Engineer: The target is the protein translation factor SUI1 homolog from Natrialbaceae: MANEDDELEDMLEELDSQGDLDASQQLLSIRTESRRYDKPVTIVEGFDLPKSDLKSIASDLKSSLGTGGTVGEDHIELQGDHRDRVPDLLREHGFDVGT

The starting binder is a nanobody: EVQLVESGGGLVQPGGSLRLSCAASGFTFERFNMYWVRQAPGKGLEWVATIGAKGGSTYYVDSVKGRFTISRDNAKKSLYLQMNSLRAEDTAVYYCARFQYYYLLGSGERKKRLYRGQGTLVTVSS

Predicted starting complex, target first:
Amino acid sequence: MANEDDELEDMLEELDSQGDLDASQQLLSIRTESRRYDKPVTIVEGFDLPKSDLKSIASDLKSSLGTGGTVGEDHIELQGDHRDRVPDLLREHGFDVGT
Amino acid sequence: EVQLVESGGGLVQPGGSLRLSCAASGFTFERFNMYWVRQAPGKGLEWVATIGAKGGSTYYVDSVKGRFTISRDNAKKSLYLQMNSLRAEDTAVYYCARFQYYYLLGSGERKKRLYRGQGTLVTVSS
Repeated sequence: MANEDDELEDMLEELDSQGDLDASQQLLSIRTESRRYDKPVTIVEGFDLPKSDLKSIASDLKSSLGTGGTVGEDHIELQGDHRDRVPDLLREHGFDVGT
Repeated sequence: EVQLVESGGGLVQPGGSLRLSCAASGFTFERFNMYWVRQAPGKGLEWVATIGAKGGSTYYVDSVKGRFTISRDNAKKSLYLQMNSLRAEDTAVYYCARFQYYYLLGSGERKKRLYRGQGTLVTVSS
């Protein structure tokens, strides 16, 4: 079961990378809000990952941006306006970003 | 919560046909490539067919080419597999699947996730 699932997942990853097939990446959205004292937060939405993985991604983002933030059930909040850098950081993690 | 629910399996004689359906919920169905995979008794999971998110690109394992047709209806959040000219070796539990991968860059892990339903049994027997 486990070894056979790994082989299947490797094949599916290779198929998913073919030029004729649309990339199957989880699509995320990025927006900002003004919070207390007019401080902006950047909100990344659309995750459907295990919470432990979401927390790991959030930790990576916070470290890369030098900021704090919180992790919800399906979103990440980052202190500040990070719309200029967050899309590329998310793509490095293997996600797609929409507008 | 991601949910995939397969239906349409059953018992059929060799040469017969079945149409499998999969109802998807809990995610933006039309943004994902979708897959049919199967597991024959005592065997591992085998890829059967793939359809692109927009429905334009399709791919099949060689053993089913010309016999099976994958399709989708993004408005209904549904995936289908038309199976014709069925053979005994097509006997398996068939799963509708969504596959994705992502990276946890802090740890260096590459995560691969296959989301699938409980499956629907297809038995081809004379």

Where does it sit?

Analyst: Its CDR1 lies along target residues S24 to L27, and CDR2 meets the loop at D20 to D22. Framework residues cover the target helix bearing L8 and L12, while CDR3 reaches the helices bearing D53 and H93. Numbering is sequential along each chain, not an antibody scheme. All structures and binding changes here are computed, with none confirmed by measurement.

Engineer: In CDR2, S57 hydrogen-bonds to the target's D20 backbone and Y59 rests on D20 and L21. What is the predicted verdict on S57A with Y59P: tighter, looser or the same?

Analyst: About the same, so the starting design stays. P59 loses steady contact, but A57 now lies against D20 and L21, perhaps compensating.

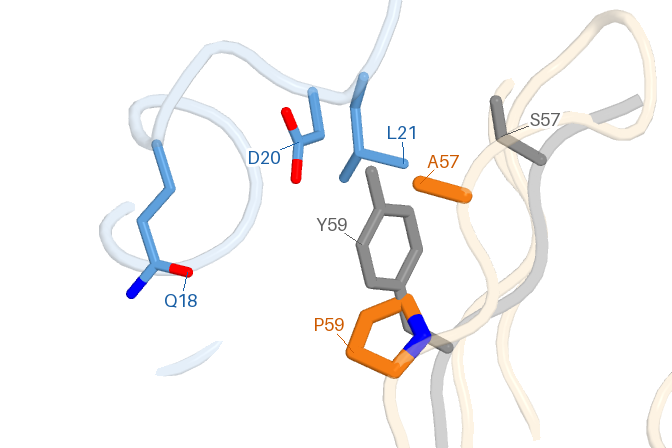
S57A and Y59P near target Q18, D20 and L21, with old side chains gray, new ones orange and target residues blue. Each close-up shows one of several predicted models, with close polar atoms joined by dashes; the discussion ignores those that don't recur across predictions.

Engineer: G52 in CDR2 grazes target L21 and D22, and the backbone of G106 in CDR3 hydrogen-bonds to D60. Where does G52S with G106R land relative to the start?

Analyst: Above it in the predictions, making this the best design so far. S52 has no steady contact, and R106 lies against D60, where positive charge plausibly suits the acidic surface. Binder R31 also trades its D96 salt bridge for hydrogen bonds to L27 and S29. Neither swap can be credited alone.

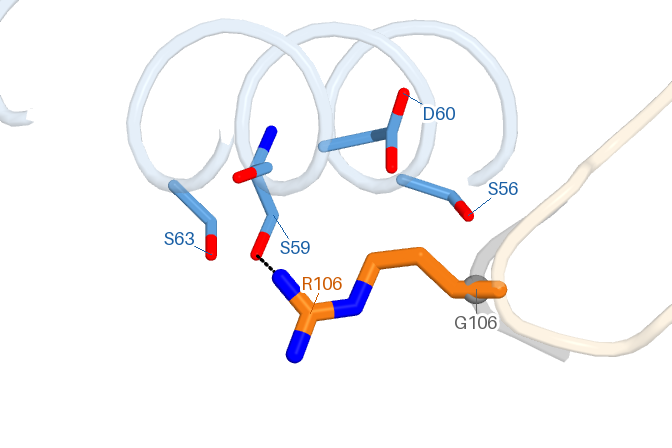
G106R near target S56, S59, D60 and S63.

Engineer: N33 in CDR1 hydrogen-bonds to the target backbone at S24 and Q25, and K111 in CDR3 forms a salt bridge with D53. Is the N33H, K111L mutant expected to bind more or less avidly?

Analyst: Less avidly. H33 keeps the S24 bond but loses the one to Q25, and uncharged L111 only brushes D53. Either loss could matter.

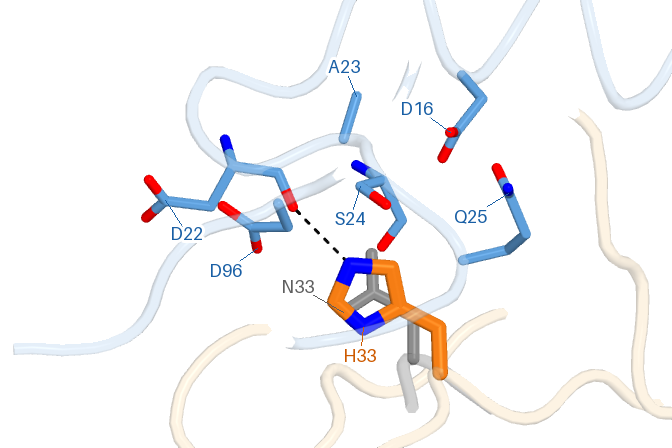
N33H near target A23, S24 and Q25.

Engineer: In CDR1, F32 contacts target Q26 and D48, while Y35 skims Q25. Do F32Q and Y35L make a better or worse predicted binder?

Analyst: A far worse one. Q32 hydrogen-bonds to S24 and Q25, and L35 meets L12. The pose shifts and binder R31 loses its bonds to L27 and S29, which may outweigh those gains.

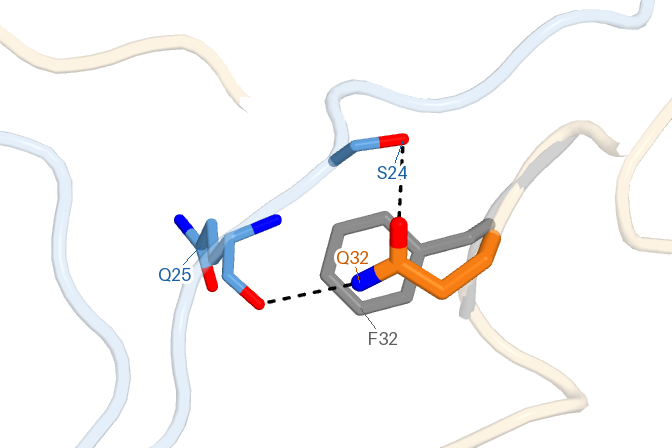
F32Q near target S24 and Q25, with the old binder laid onto the new pose.

Engineer: R31 in CDR1 bonds to target L27 and S29 and touches G46. In CDR3, L104 rests on D53 and I57, and L105 on E92 and H93. Do R31Y, L104G and L105P push computed affinity up or down?

Analyst: Far down. No reliable pose emerges, so contacts cannot explain it. Glycine removes a nonpolar side chain and proline constrains the backbone, so a disturbed CDR3 is one possibility.

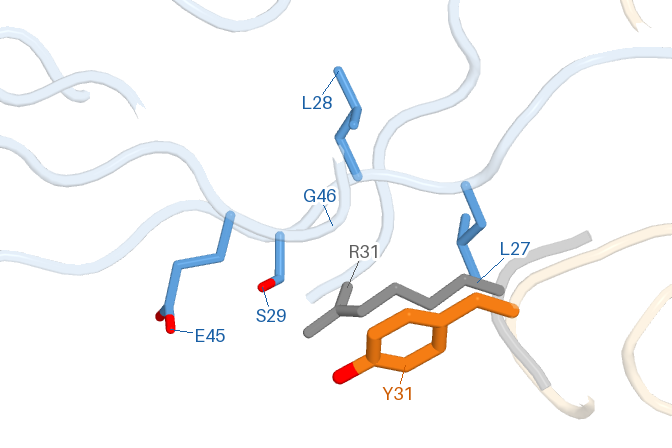
R31Y with target L27, S29 and G46.

Engineer: Starting from those same R31 and L104 contacts, does the R31K, L104V mutant hold the target more tightly?

Analyst: Seemingly not; its predicted grip loosens greatly. The pose shifts, K31 pairs with target D96 instead of L27 and S29, and V104 touches D53 but not I57. Keeping charge and nonpolar character appears insufficient without the original shapes.

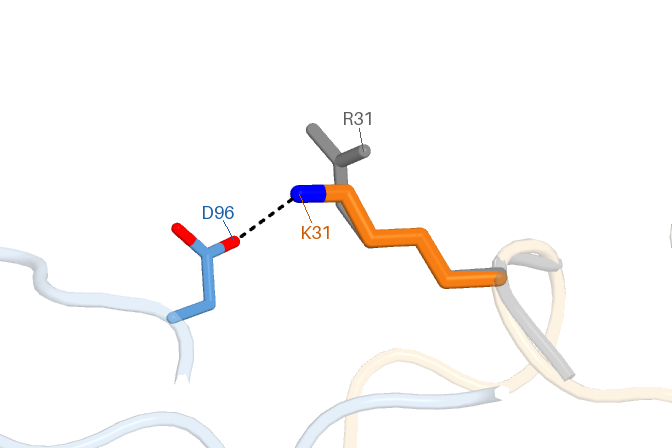
R31K near target D96, with the old binder laid onto the new pose.

Engineer: Binder L104 sits on target D53 and I57, and R106 on D60. What is the verdict on L104W with R106H?

Analyst: Much looser, by prediction. W104 keeps both partners and adds H93, while the H106 backbone bonds to D60. Binder R31 loses several contacts, so the bulky ring may disturb the overall fit, though the lost charge at 106 could also matter.

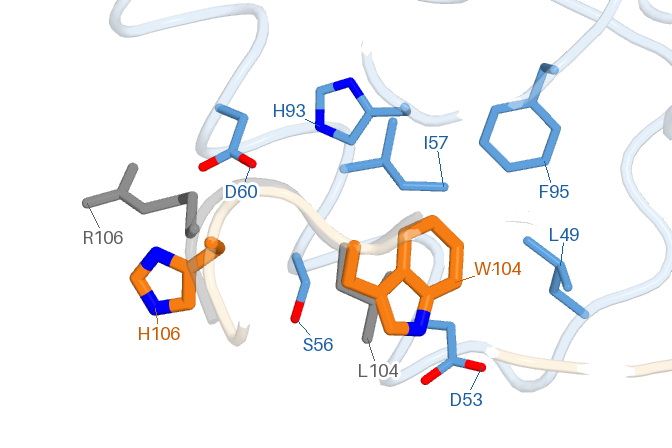
L104W and R106H near target D53, I57, D60 and H93.

Engineer: Binder Y35 only skims target Q25. Y103 in CDR3 lies on H93 and G94, with a backbone-to-backbone bond to H93. Where does Y35S with Y103R land against the best design so far?

Analyst: Above it in predicted binding, and both swaps carry forward. S35 has no steady contact, and R103 keeps the H93 bond. Framework V37 and L45 gain target M11, and W47 gains E14, so a smaller residue at 35 may let that helix settle against the framework.

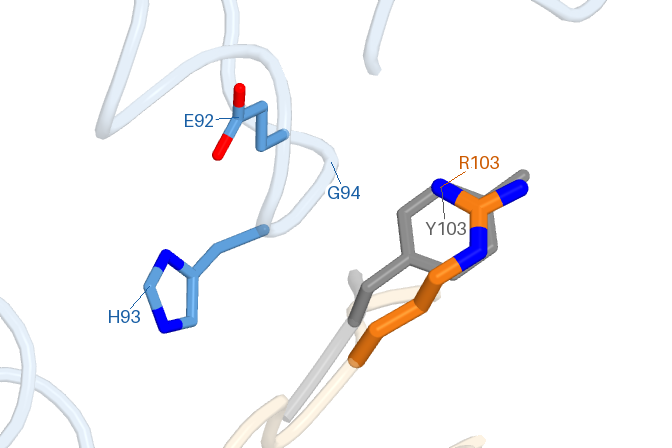
Y103R near target E92, H93 and G94.

Engineer: Binder S35 has no steady partner, and Y101 in CDR3 grazes target L12 and G94. Should S35Y with Y101V bind more or less avidly?

Analyst: Less avidly, the prediction says. Y35 touches L12 and bonds to D16, and V101 meets E13. But the pose shifts and binder N33 lets go of S24 and Q25, possibly the price of accommodating tyrosine again.

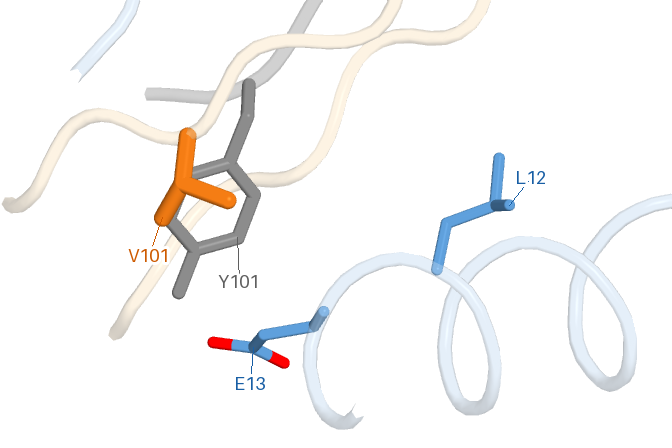
Y101V near target L12 and E13.

Engineer: Binder R31 bonds to target L27 and S29, N33 bonds to S24 and Q25, and R113 in CDR3 brushes L8. Do R31E, N33Q and R113N make a better or worse binder?

Analyst: A far worse one, as modelled. E31 and N113 have no steady contacts, and Q33 keeps only the S24 bond. Lost CDR1 hydrogen bonds probably contribute, as may a more negative binder facing an acidic target.

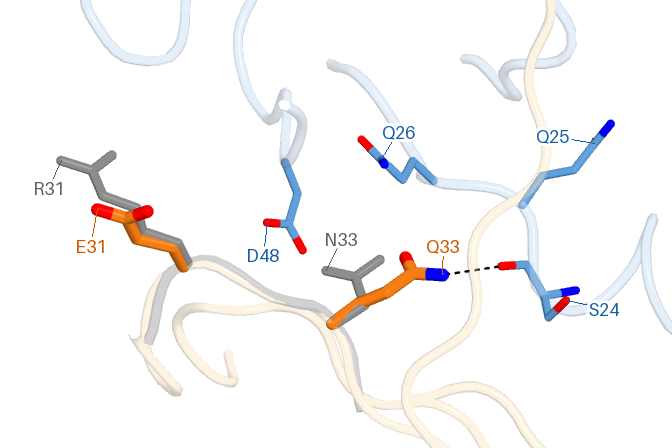
R31E and N33Q near target S24, Q25, Q26 and D48, with the old binder laid onto the new pose.

Engineer: F27 in CDR1 hardly reaches target D48. Y102 in CDR3 nestles against L49, D53 and F95 and hydrogen-bonds to D53. Do F27Y and Y102T move predicted affinity up or down?

Analyst: Sharply down. Y27 stays marginal, while T102 touches I57 and F95 but loses L49 and D53. Threonine likely cannot span the patch that tyrosine covers.

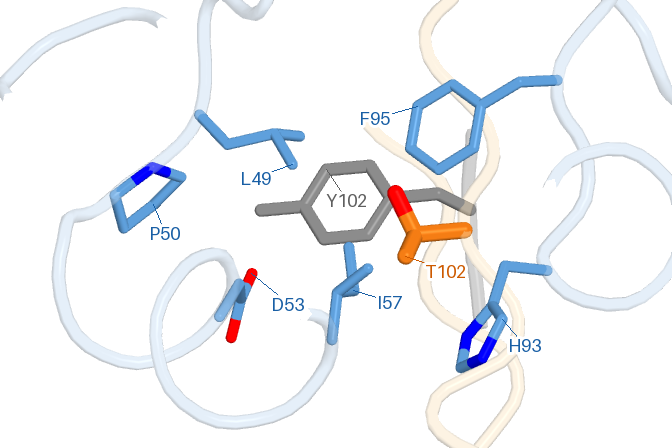
Y102T near target L49, D53, I57 and F95.

Engineer: G55 in CDR2 has no steady contact, Y59 rests on target D20, and Y101 grazes L12 and G94. Does the G55T, Y59A, Y101V mutant hold on more tightly?

Analyst: Seemingly yes, by prediction, and it becomes the best design so far. T55 has no steady partner, A59 meets Q18 and L21, and V101 sits on L12. Binder K54 gains a salt bridge with D96, though it also nears the like-charged R91. Smaller side chains may fit better here. Y101V also appeared alongside S35Y, so its companions seem to matter.

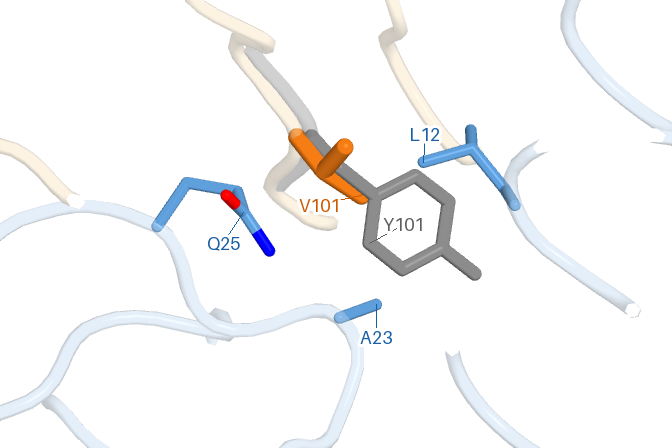
Y101V near target L12, A23 and Q25.

Engineer: Binder R31 and N33 still bond along target S24 to S29, and F99 in CDR3 contacts L8, M11, L12 and Q25. What is the verdict on R31S, N33H and F99S?

Analyst: Much looser, as computed. H33 keeps both hydrogen bonds, but S31 retains only its backbone pairing with L27, and S99 only bonds to Q25. Losing the arginine's reach and the ring's cover of the nonpolar helix face are both plausible causes.

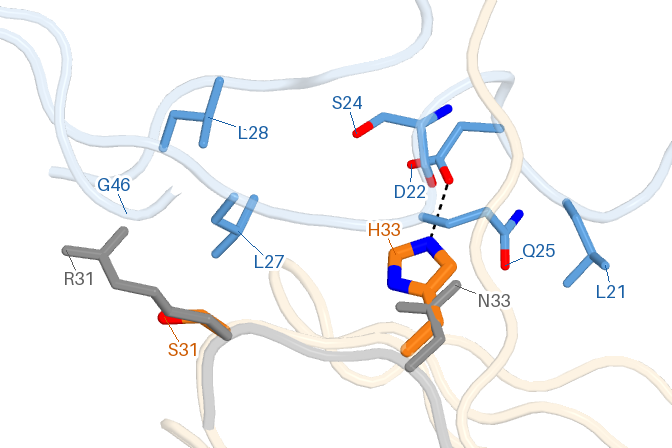
R31S and N33H near target S24, Q25, L27 and G46.

Engineer: In CDR3, Y102 holds target L49, D53 and F95, and R110 forms a salt bridge with E9. Where does Y102L with R110S land?

Analyst: Below the best design so far in predicted binding. L102 touches D53, I57 and F95 without the hydrogen bond, and S110 has no steady contact. Binder L104 also comes off D53 and I57, suggesting that the loop sits less well.

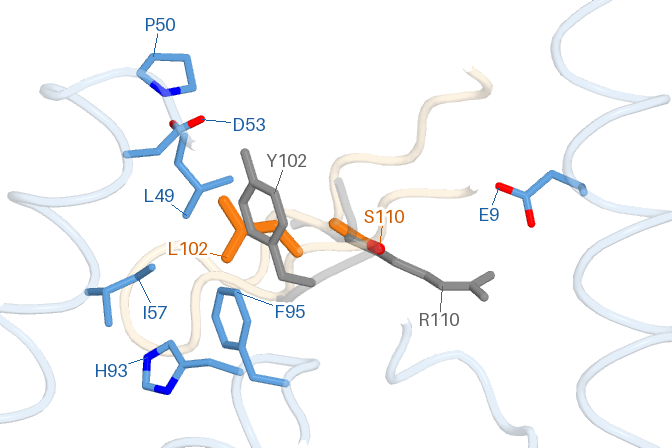
Y102L and R110S near target E9, D53, I57 and F95.

Engineer: Binder Y102 and K111 both engage target D53, by hydrogen bond and salt bridge respectively. Is Y102L with K111L expected to bind more or less avidly?

Analyst: Far less avidly. L102 lies on L49, G94 and F95, and L111 against D53. Binder R113 picks up a salt bridge with D53, but apparently cannot replace the polar partners that carboxylate has lost.

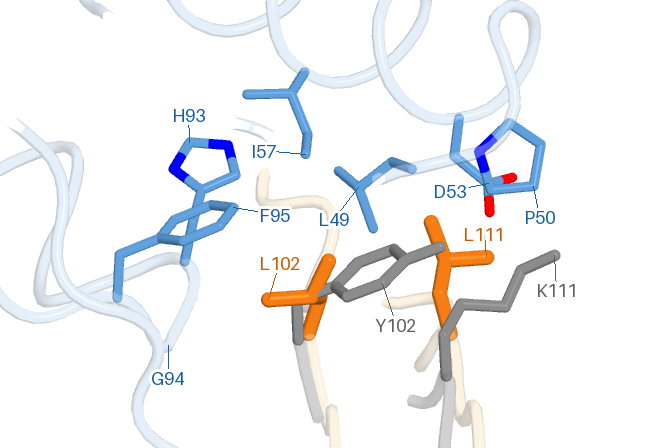
Y102L and K111L near target L49, D53, G94 and F95.

Engineer: Binder N33 bonds to target S24 and Q25, and T50 in CDR2 touches L21. Do N33Y and T50M make a better or worse predicted binder?

Analyst: A worse one. Y33 leans on Q25 with neither hydrogen bond, and M50 loses L21. The larger side chains may fit poorly against this target loop.

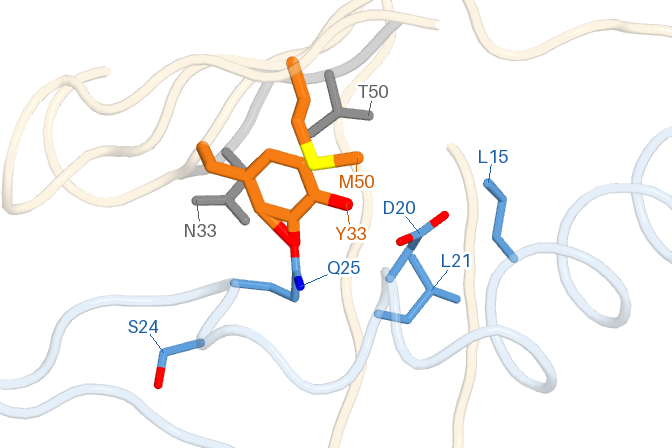
N33Y and T50M near target L21, S24 and Q25.

Engineer: Binder Y102 covers target L49, D53 and F95, and the R103 backbone bonds to H93. Do Y102K and R103K send modelled affinity up or down?

Analyst: Far down. K102 finds no steady partner, K103 merely brushes H93, and binder L104 loses I57. Even beside acidic D53, a flexible positive charge seems a poor substitute for the ring.

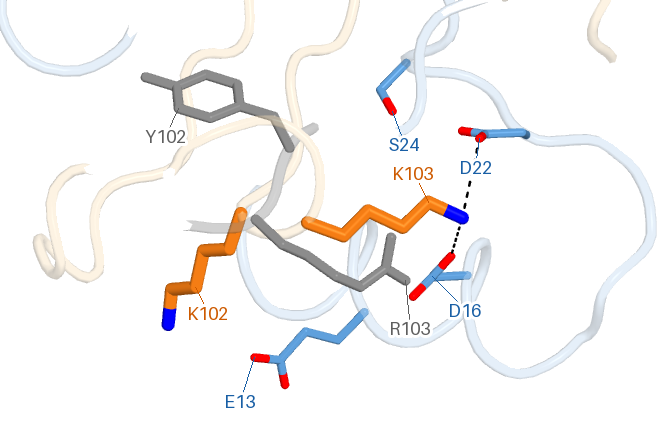
Y102K and R103K with target E13, D16, D22 and S24, the old binder laid onto the new pose.

Engineer: Binder F32 rests on target Q26, and L104 on D53 and I57. Does the F32L, L104S mutant hold on more tightly?

Analyst: Seemingly not; its computed grip is far looser. L32 keeps Q26 and adds D48, but S104 only grazes D60, and binder K111 loses its D53 salt bridge. Lost packing against that helix is the likelier cause.

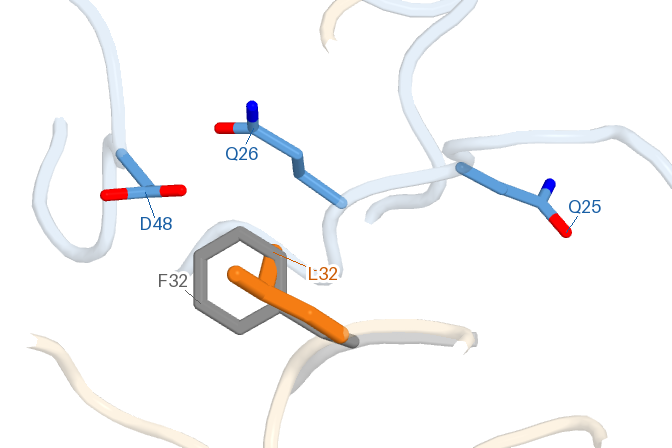
F32L near target Q25, Q26 and D48.

Engineer: Binder N33 bonds to target S24 and Q25, and R110 pairs with E9. What is the verdict on N33S with R110T?

Analyst: About the same predicted binding, so neither swap is kept. S33 retains the Q25 backbone pairing without the S24 bond, and T110 loses E9. Both lost contacts look dispensable, which points toward Y102L in the earlier mutant with R110S.

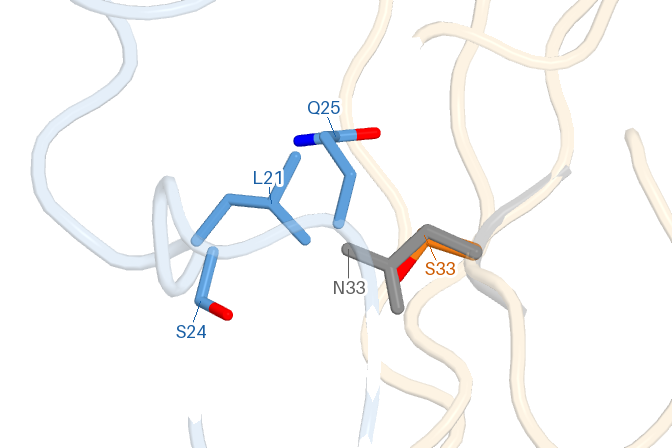
N33S near target L21, S24 and Q25.

Engineer: Which design ranks best overall?

Analyst: The one carrying Y35S, G52S, G55T, Y59A, Y101V, Y103R and G106R. It is predicted to bind far better than the start, with a confidently modelled interface: EVQLVESGGGLVQPGGSLRLSCAASGFTFERFNMSWVRQAPGKGLEWVATISAKTGSTAYVDSVKGRFTISRDNAKKSLYLQMNSLRAEDTAVYYCARFQVYRLLRSGERKKRLYRGQGTLVTVSS

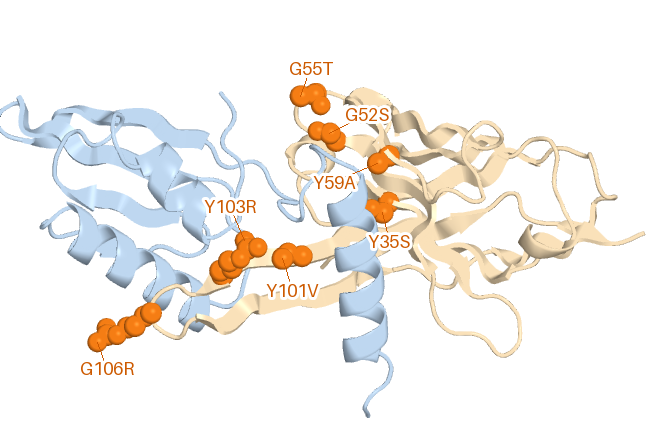
The whole final complex, target pale blue and binder pale orange, with side chains that differ from the start as orange spheres.

Engineer: What does this target want from a binder?

Analyst: The swaps all come in groups, so single-position preferences are inferences. In CDR3, the predictions favor tyrosine at 102, with its ring on target L49 and F95 and a hydrogen bond to D53. They also favor leucine at 104 against I57, lysine at 111 beside D53, and a backbone at 103 that pairs with H93.

In CDR1, they favor arginine at 31 for target L27 and S29, phenylalanine at 32 against Q26, and a compact polar residue at 33 whose backbone pairs with Q25. The nonpolar helix face of target L8, M11 and L12 is covered by binder F99, V101 and framework V37, L45 and W47, apparently helped by small residues at 35 and 59.

The predictions argue against replacing binder R31 or Y102, resizing L104, putting bulky rings at 33, or stripping target D53 of its polar partners. New local contacts often fail to pay off when those anchors slip.